The target is an XRE-family helix-turn-helix domain from a DNA-binding transcriptional regulator of an unclassified Butyrivibrio.

Target sequence: MKIDYVEVGKRIREFREKLDLTQEDLAFAIGTSAAYVSEMERAVKKPSLEKLYEMGEVLGVTVNDFIYPAAINDSIIAGLKSGLLKRISRYTLDEQSILLDNLDSIVNIVSTK

Starting antibody Fv, with VH and VL each numbered sequentially: VH: EVQLVESGGGLVQPGGSLRLSCAASGFSSLDKYYHWVRQAPGKGLEWVASINTEGDTTSYADSVKGRFTISADTSKNTAYLQMNSLRAEDTAVYYCARDLGLYLLYWGQGTLVTVSS VL: DIQMTQSPSSLSASVGDRVTITCRASQSTNKLYAWYQQKPGKAPKLLIYSLGKLASGVPSRFSGSRSGTDFTLTISSLQPEDFATYYCQQHRNGRFTFGQGTKVEIK

All structures and effects here come from computer modelling rather than measurement, so real binding may differ.

What happens when the starting design, the first reference, receives VH Ser50Asn and VL Asn30Ser?

Prediction: Affinity increases. VH 50, in CDR-H2, still packs against target Phe28, while VL 30, in CDR-L1, keeps target Leu21 but releases Asp20. VL His91 and Arg92 gain packing on target Asp25, although VH Tyr33 loses its hydrogen bond to the Phe28 backbone. Neither mutation can be credited alone. This variant becomes the reference.

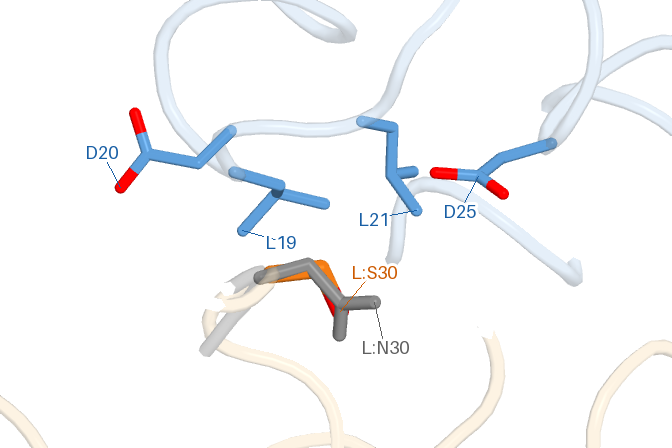
VL Asn30Ser near target Leu19, Asp20, Leu21 and Asp25, with the old side chain gray, the new one orange and target residues blue. Dashes in these pictures mark polar contacts in a single prediction; the text goes by what most predictions agree on, which may be fewer bonds.

How does VL Leu32Ser, in CDR-L1, affect binding?

Prediction: Affinity decreases sharply. Leucine lies against target Leu19 and Leu21, whereas serine reaches only Leu19. Hydrogen bonds from VL Lys31 to the target Lys18 backbone and from VL Asn93 to target Thr22 also disappear. A small polar residue probably covers this hydrophobic patch poorly.

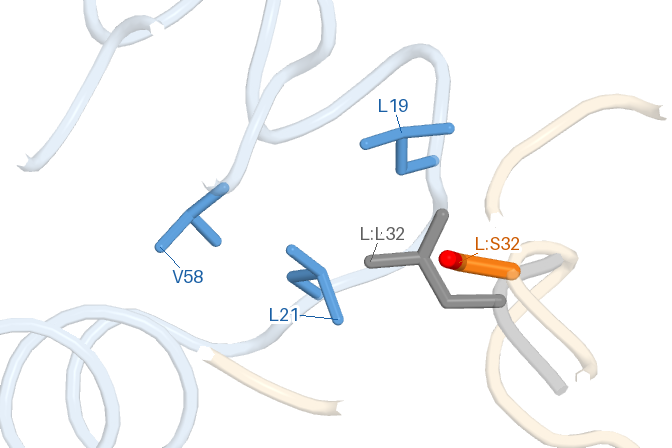
VL Leu32Ser with target Leu19, Leu21 and Val58.

What follows from VL Arg92His and VL Phe96Trp, both in CDR-L3?

Prediction: The effect is strongly negative. In the reference, Arg92 forms a salt bridge with target Asp25 and a hydrogen bond to the Asp20 backbone, while Phe96 rests on target Phe28. The variant cannot be placed reliably on the target, so its contacts are unknown. Lost charge or added bulk could be responsible.

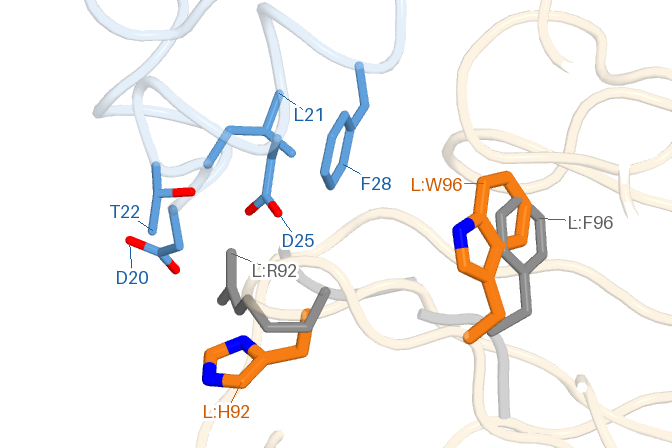
VL Arg92His and Phe96Trp with target Asp20, Thr22, Asp25 and Phe28.

What do VH Gly101Ala, in CDR-H3, and VL Ser30Asn do together?

Prediction: Affinity falls steeply. Like glycine, alanine only grazes target Phe28 and Ala29, and it now brushes Val58 too. The restored VL Asn30 regains target Asp20 alongside Leu21. These small contact changes do not explain the loss.

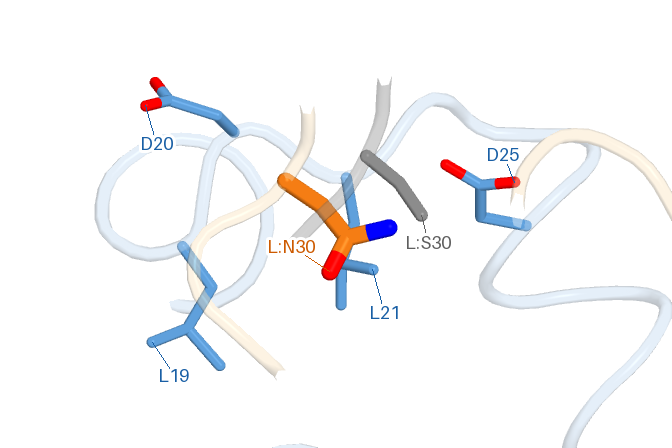
VL Ser30Asn beside target Leu19, Asp20, Leu21 and Asp25.

How does the pair VH Tyr33Arg, in CDR-H1, and VL Phe96Trp fare?

Prediction: There is a large decrease in affinity. Both positions still pack against target Phe28, and Arg33 adds a hydrogen bond to its backbone, while VH Lys32 loses touch with target Gly31. This variant alone cannot show which mutation is costly.

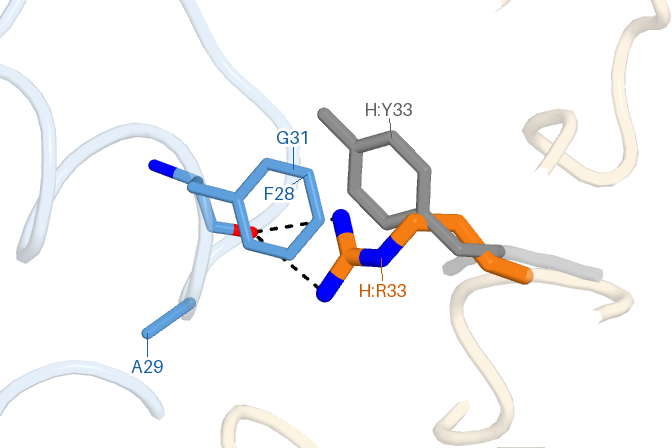
VH Tyr33Arg near target Phe28, Ala29 and Gly31.

What is the effect of VH Tyr33Leu?

Prediction: It is strongly negative. Leucine still meets target Phe28, but neighbouring VH Lys32 comes away from target Ile30 and Gly31, and VL His91 from Asp25. A new salt bridge between VH Glu54 and target Lys51 does not compensate. Hydrophobic contact alone seems insufficient at VH 33.

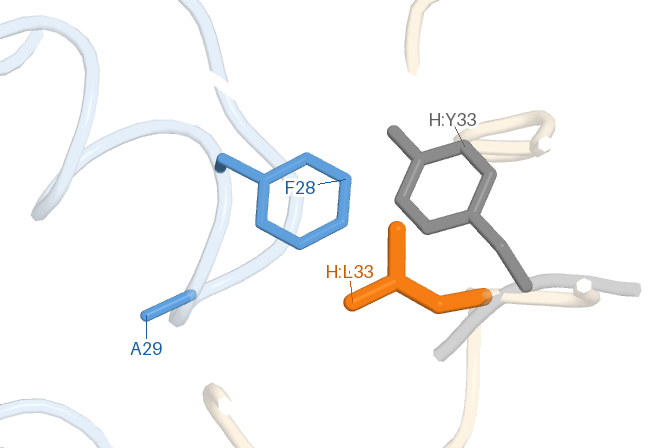
VH Tyr33Leu with target Phe28 and Ala29.

And VH Tyr33Val?

Prediction: Affinity decreases greatly. Valine also retains target Phe28, yet VH Lys32 again loses target Ile30, and VL His91 loses its packing on Asp25. Short aliphatic side chains may fail to support the surrounding interface as tyrosine does.

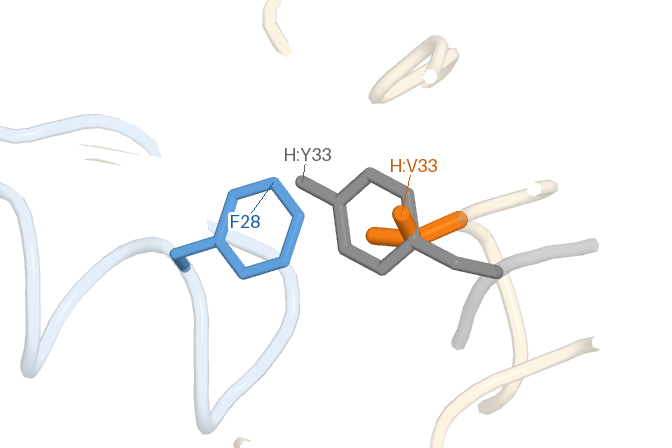
VH Tyr33Val against target Phe28.

What does VH Tyr33Arg do by itself?

Prediction: Affinity is essentially unchanged, and the reference keeps tyrosine. Arginine packs on target Phe28 and hydrogen-bonds to its backbone. Its length and flat, hydrogen-donating tip may let it stand in for tyrosine. This points to VL Phe96Trp as the costly mutation in their earlier pairing, perhaps because tryptophan fits poorly beside Phe28.

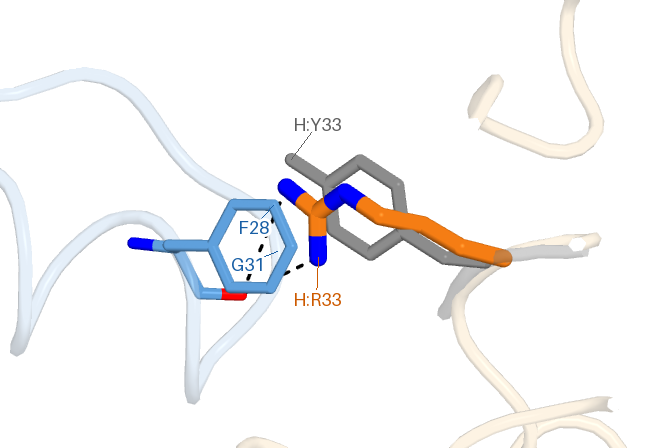
VH Tyr33Arg beside target Phe28 and Gly31.

How does VL Gly94Asp, in CDR-L3, compare with the reference?

Prediction: The effect is about neutral, and the mutation is not kept. Glycine hardly reaches target Phe28, while aspartate sits near the like charge of target Glu24. VL His91 loses packing on target Asp25, and VH Leu30 gains it on Glu57. Any repulsion appears mild or offset.

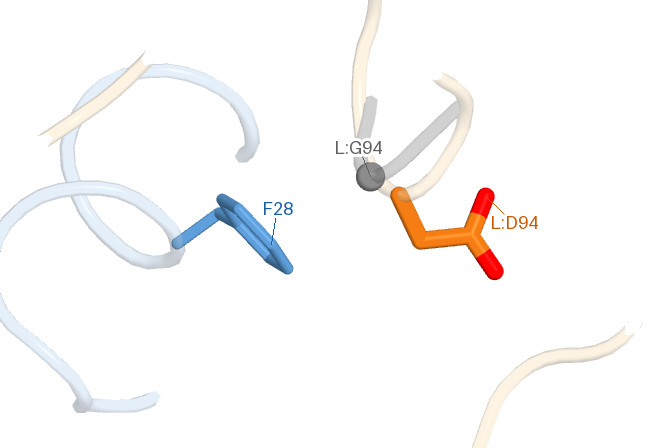
VL Gly94Asp near target Phe28.

What comes of combining VL Gly94Val with VL Phe96Val?

Prediction: A steep decrease in affinity follows. Val94 gains packing on target Phe28, but Val96 has no lasting target contact, and VH Asn50 also leaves Phe28. Removing the aromatic ring at VL 96 is a plausible cause, though the mutations are not tested separately.

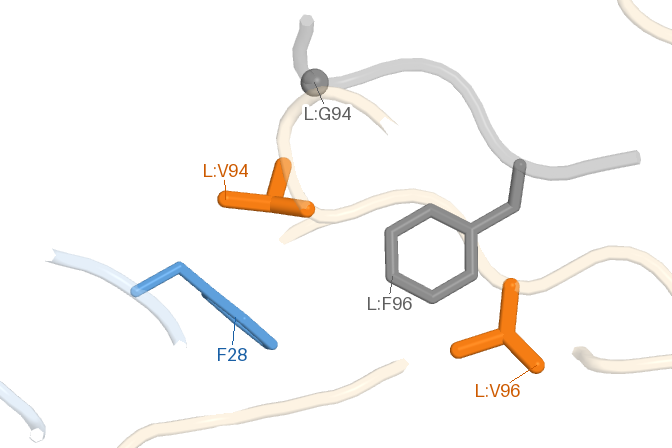
VL Gly94Val and Phe96Val around target Phe28.

What does VH Leu30Arg, in CDR-H1, change?

Prediction: Affinity increases. In the reference, leucine lies against target Glu54, whereas arginine forms a salt bridge with Glu57 on the same helix. A long, positive side chain probably suits this acidic surface better than a hydrophobic one. This variant becomes the reference.

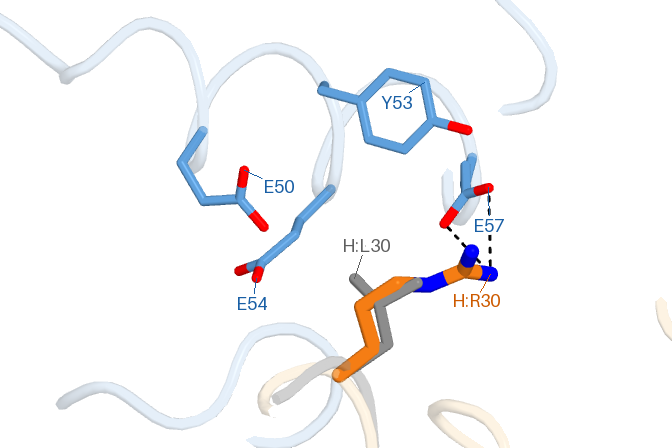
VH Leu30Arg with target Glu50, Tyr53, Glu54 and Glu57.

How do VL His91Trp and VL Arg92His, neighbours in CDR-L3, affect binding?

Prediction: Their effect is strongly negative. Trp91 still packs on target Asp25 and Phe28 but lacks histidine's hydrogen bond to Asp25. His92 makes no persistent contact, giving up the Asp25 salt bridge and the Asp20 backbone bond. VL Asn93 also loses target Thr22 and Glu24. Disruption of this polar network likely matters, with each mutation's share unknown.

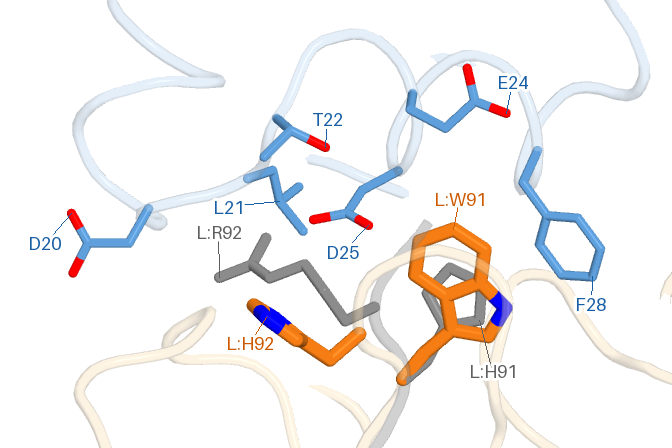
VL His91Trp and Arg92His with target Asp20, Thr22, Glu24, Asp25 and Phe28.

What happens with VH Gly101Leu?

Prediction: Affinity decreases. Where glycine only skims target Phe28 and Ala29, leucine packs against Glu57 and Val58, and VL Lys31 gains contact with target Asp20. The added contacts do not account for the decrease, and filling this space is apparently not enough.

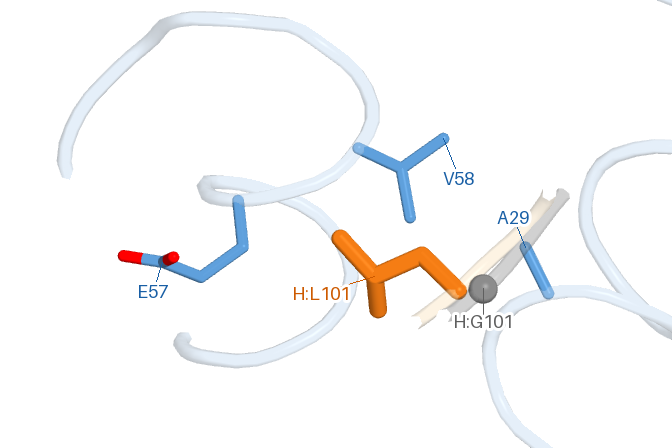
VH Gly101Leu near target Ala29, Glu57 and Val58.

What is the result of VH Tyr33Glu?

Prediction: Affinity drops sharply. Tyrosine's packing on target Phe28 gives way to glancing contact with Phe28 and Gly31, and the antibody shifts on the target. VH Lys32 loses target Ile30, Gly31 and its salt bridge to Glu54. A carboxylate seems poorly suited to an aromatic ring and a backbone carbonyl.

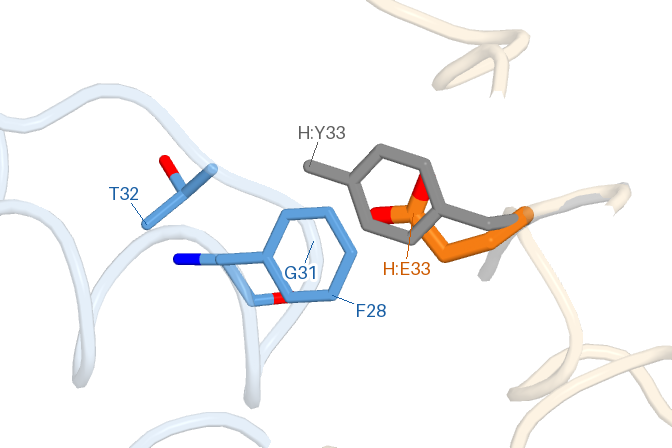
VH Tyr33Glu with target Phe28, Gly31 and Thr32.

How does a variant with VH Ser29Ala, in CDR-H1, and VL Phe96Ile fare?

Prediction: The effect is negative. VH 29 has no stable target contact before or after. Ile96 loses phenylalanine's contact with target Phe28, although VH Leu102 now reaches that ring. The VL mutation is the likelier cause, but an indirect effect of Ala29 in VH remains possible.

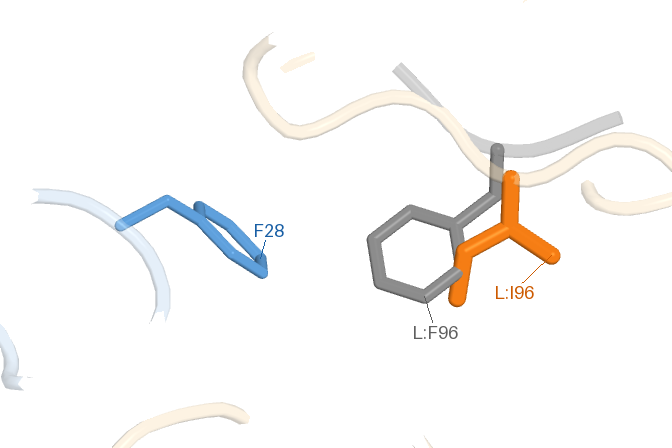
VL Phe96Ile beside target Phe28.

What about VH Tyr33His with VH Leu102Lys, in CDR-H3?

Prediction: Affinity decreases. His33 keeps the packing on target Phe28, while VH 102 moves from target Ala29 to Leu21, and VH His35 loses Phe28. Histidine's shorter reach or lysine's charge among hydrophobic residues could each contribute.

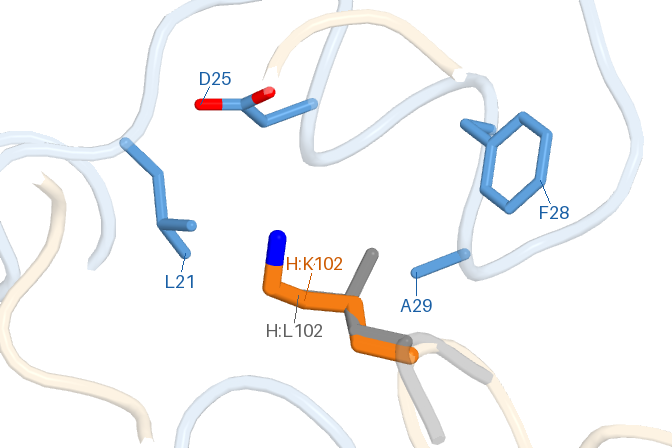
VH Leu102Lys with target Leu21, Asp25, Phe28 and Ala29.

What do VH Gly101Tyr and VL Gly94Arg do together?

Prediction: The effect on affinity is positive. Both glycines make only marginal contact, whereas Tyr101 spreads across target Ala29, Glu54, Glu57 and Val58, and Arg94 packs on Phe28. VH Tyr33 regains its bond to the Phe28 backbone, although VH His35 loses Phe28 and VL Asn93 its bond to Thr22. Tyrosine's ring and hydroxyl may suit this partly hydrophobic, partly acidic patch better than leucine does, but neither mutation is tested alone. This variant becomes the reference.

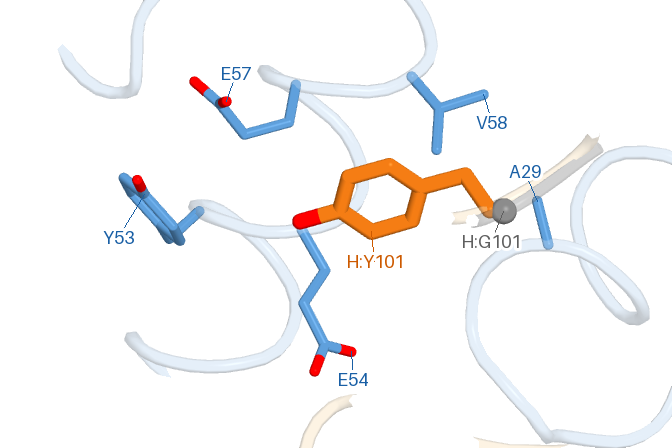
VH Gly101Tyr with target Ala29, Tyr53, Glu54, Glu57 and Val58.

This last reference is the best design overall, with a confidently modelled interface and a large increase in predicted affinity over the start. It carries VH Leu30Arg, Ser50Asn and Gly101Tyr, and VL Asn30Ser and Gly94Arg.

Final sequence: VH: EVQLVESGGGLVQPGGSLRLSCAASGFSSRDKYYHWVRQAPGKGLEWVANINTEGDTTSYADSVKGRFTISADTSKNTAYLQMNSLRAEDTAVYYCARDLYLYLLYWGQGTLVTVSS VL: DIQMTQSPSSLSASVGDRVTITCRASQSTSKLYAWYQQKPGKAPKLLIYSLGKLASGVPSRFSGSRSGTDFTLTISSLQPEDFATYYCQQHRNRRFTFGQGTKVEIK

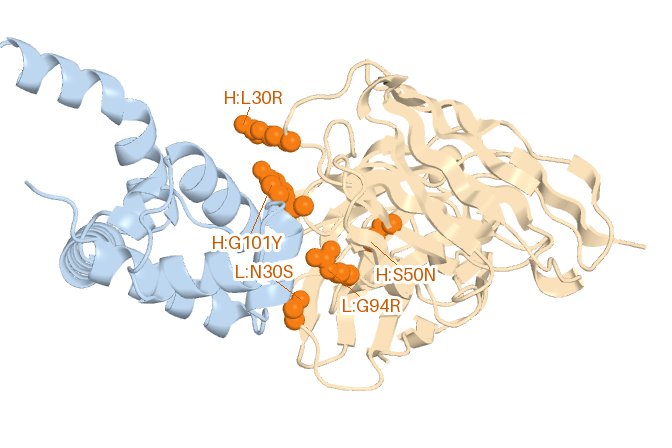
The final complex, with the target pale blue, the antibody pale orange and side chains that differ from the start as orange spheres.

The predictions favor a binder that surrounds target Phe28 with aromatic or long side chains. VL Phe96 and VH Tyr33 appear central, joined by VH Leu102, VL His91 and VL Arg94. Arginine is tolerated at VH 33. At target Leu19 and Leu21, they favor hydrophobic cover from VL Leu32, with VL Ser30 alongside and VL Lys31 bonding to the target backbone.

On the acidic patches they favor positive partners: VL Arg92 at target Asp25, VH Lys32 at Glu54, and arginine at VH 30, although its salt bridge to Glu57 is not among the final model's main contacts. Tyrosine at VH 101 covers the patch between target Ala29 and Val58, with its benefit seen only alongside VL Arg94.

The predictions argue against leucine, valine or glutamate at VH 33, serine at VL 32, leucine at VH 101 and tryptophan at VL 96. From paired mutations only, they also caution against aliphatic residues at VL 96 and histidine at VL 92.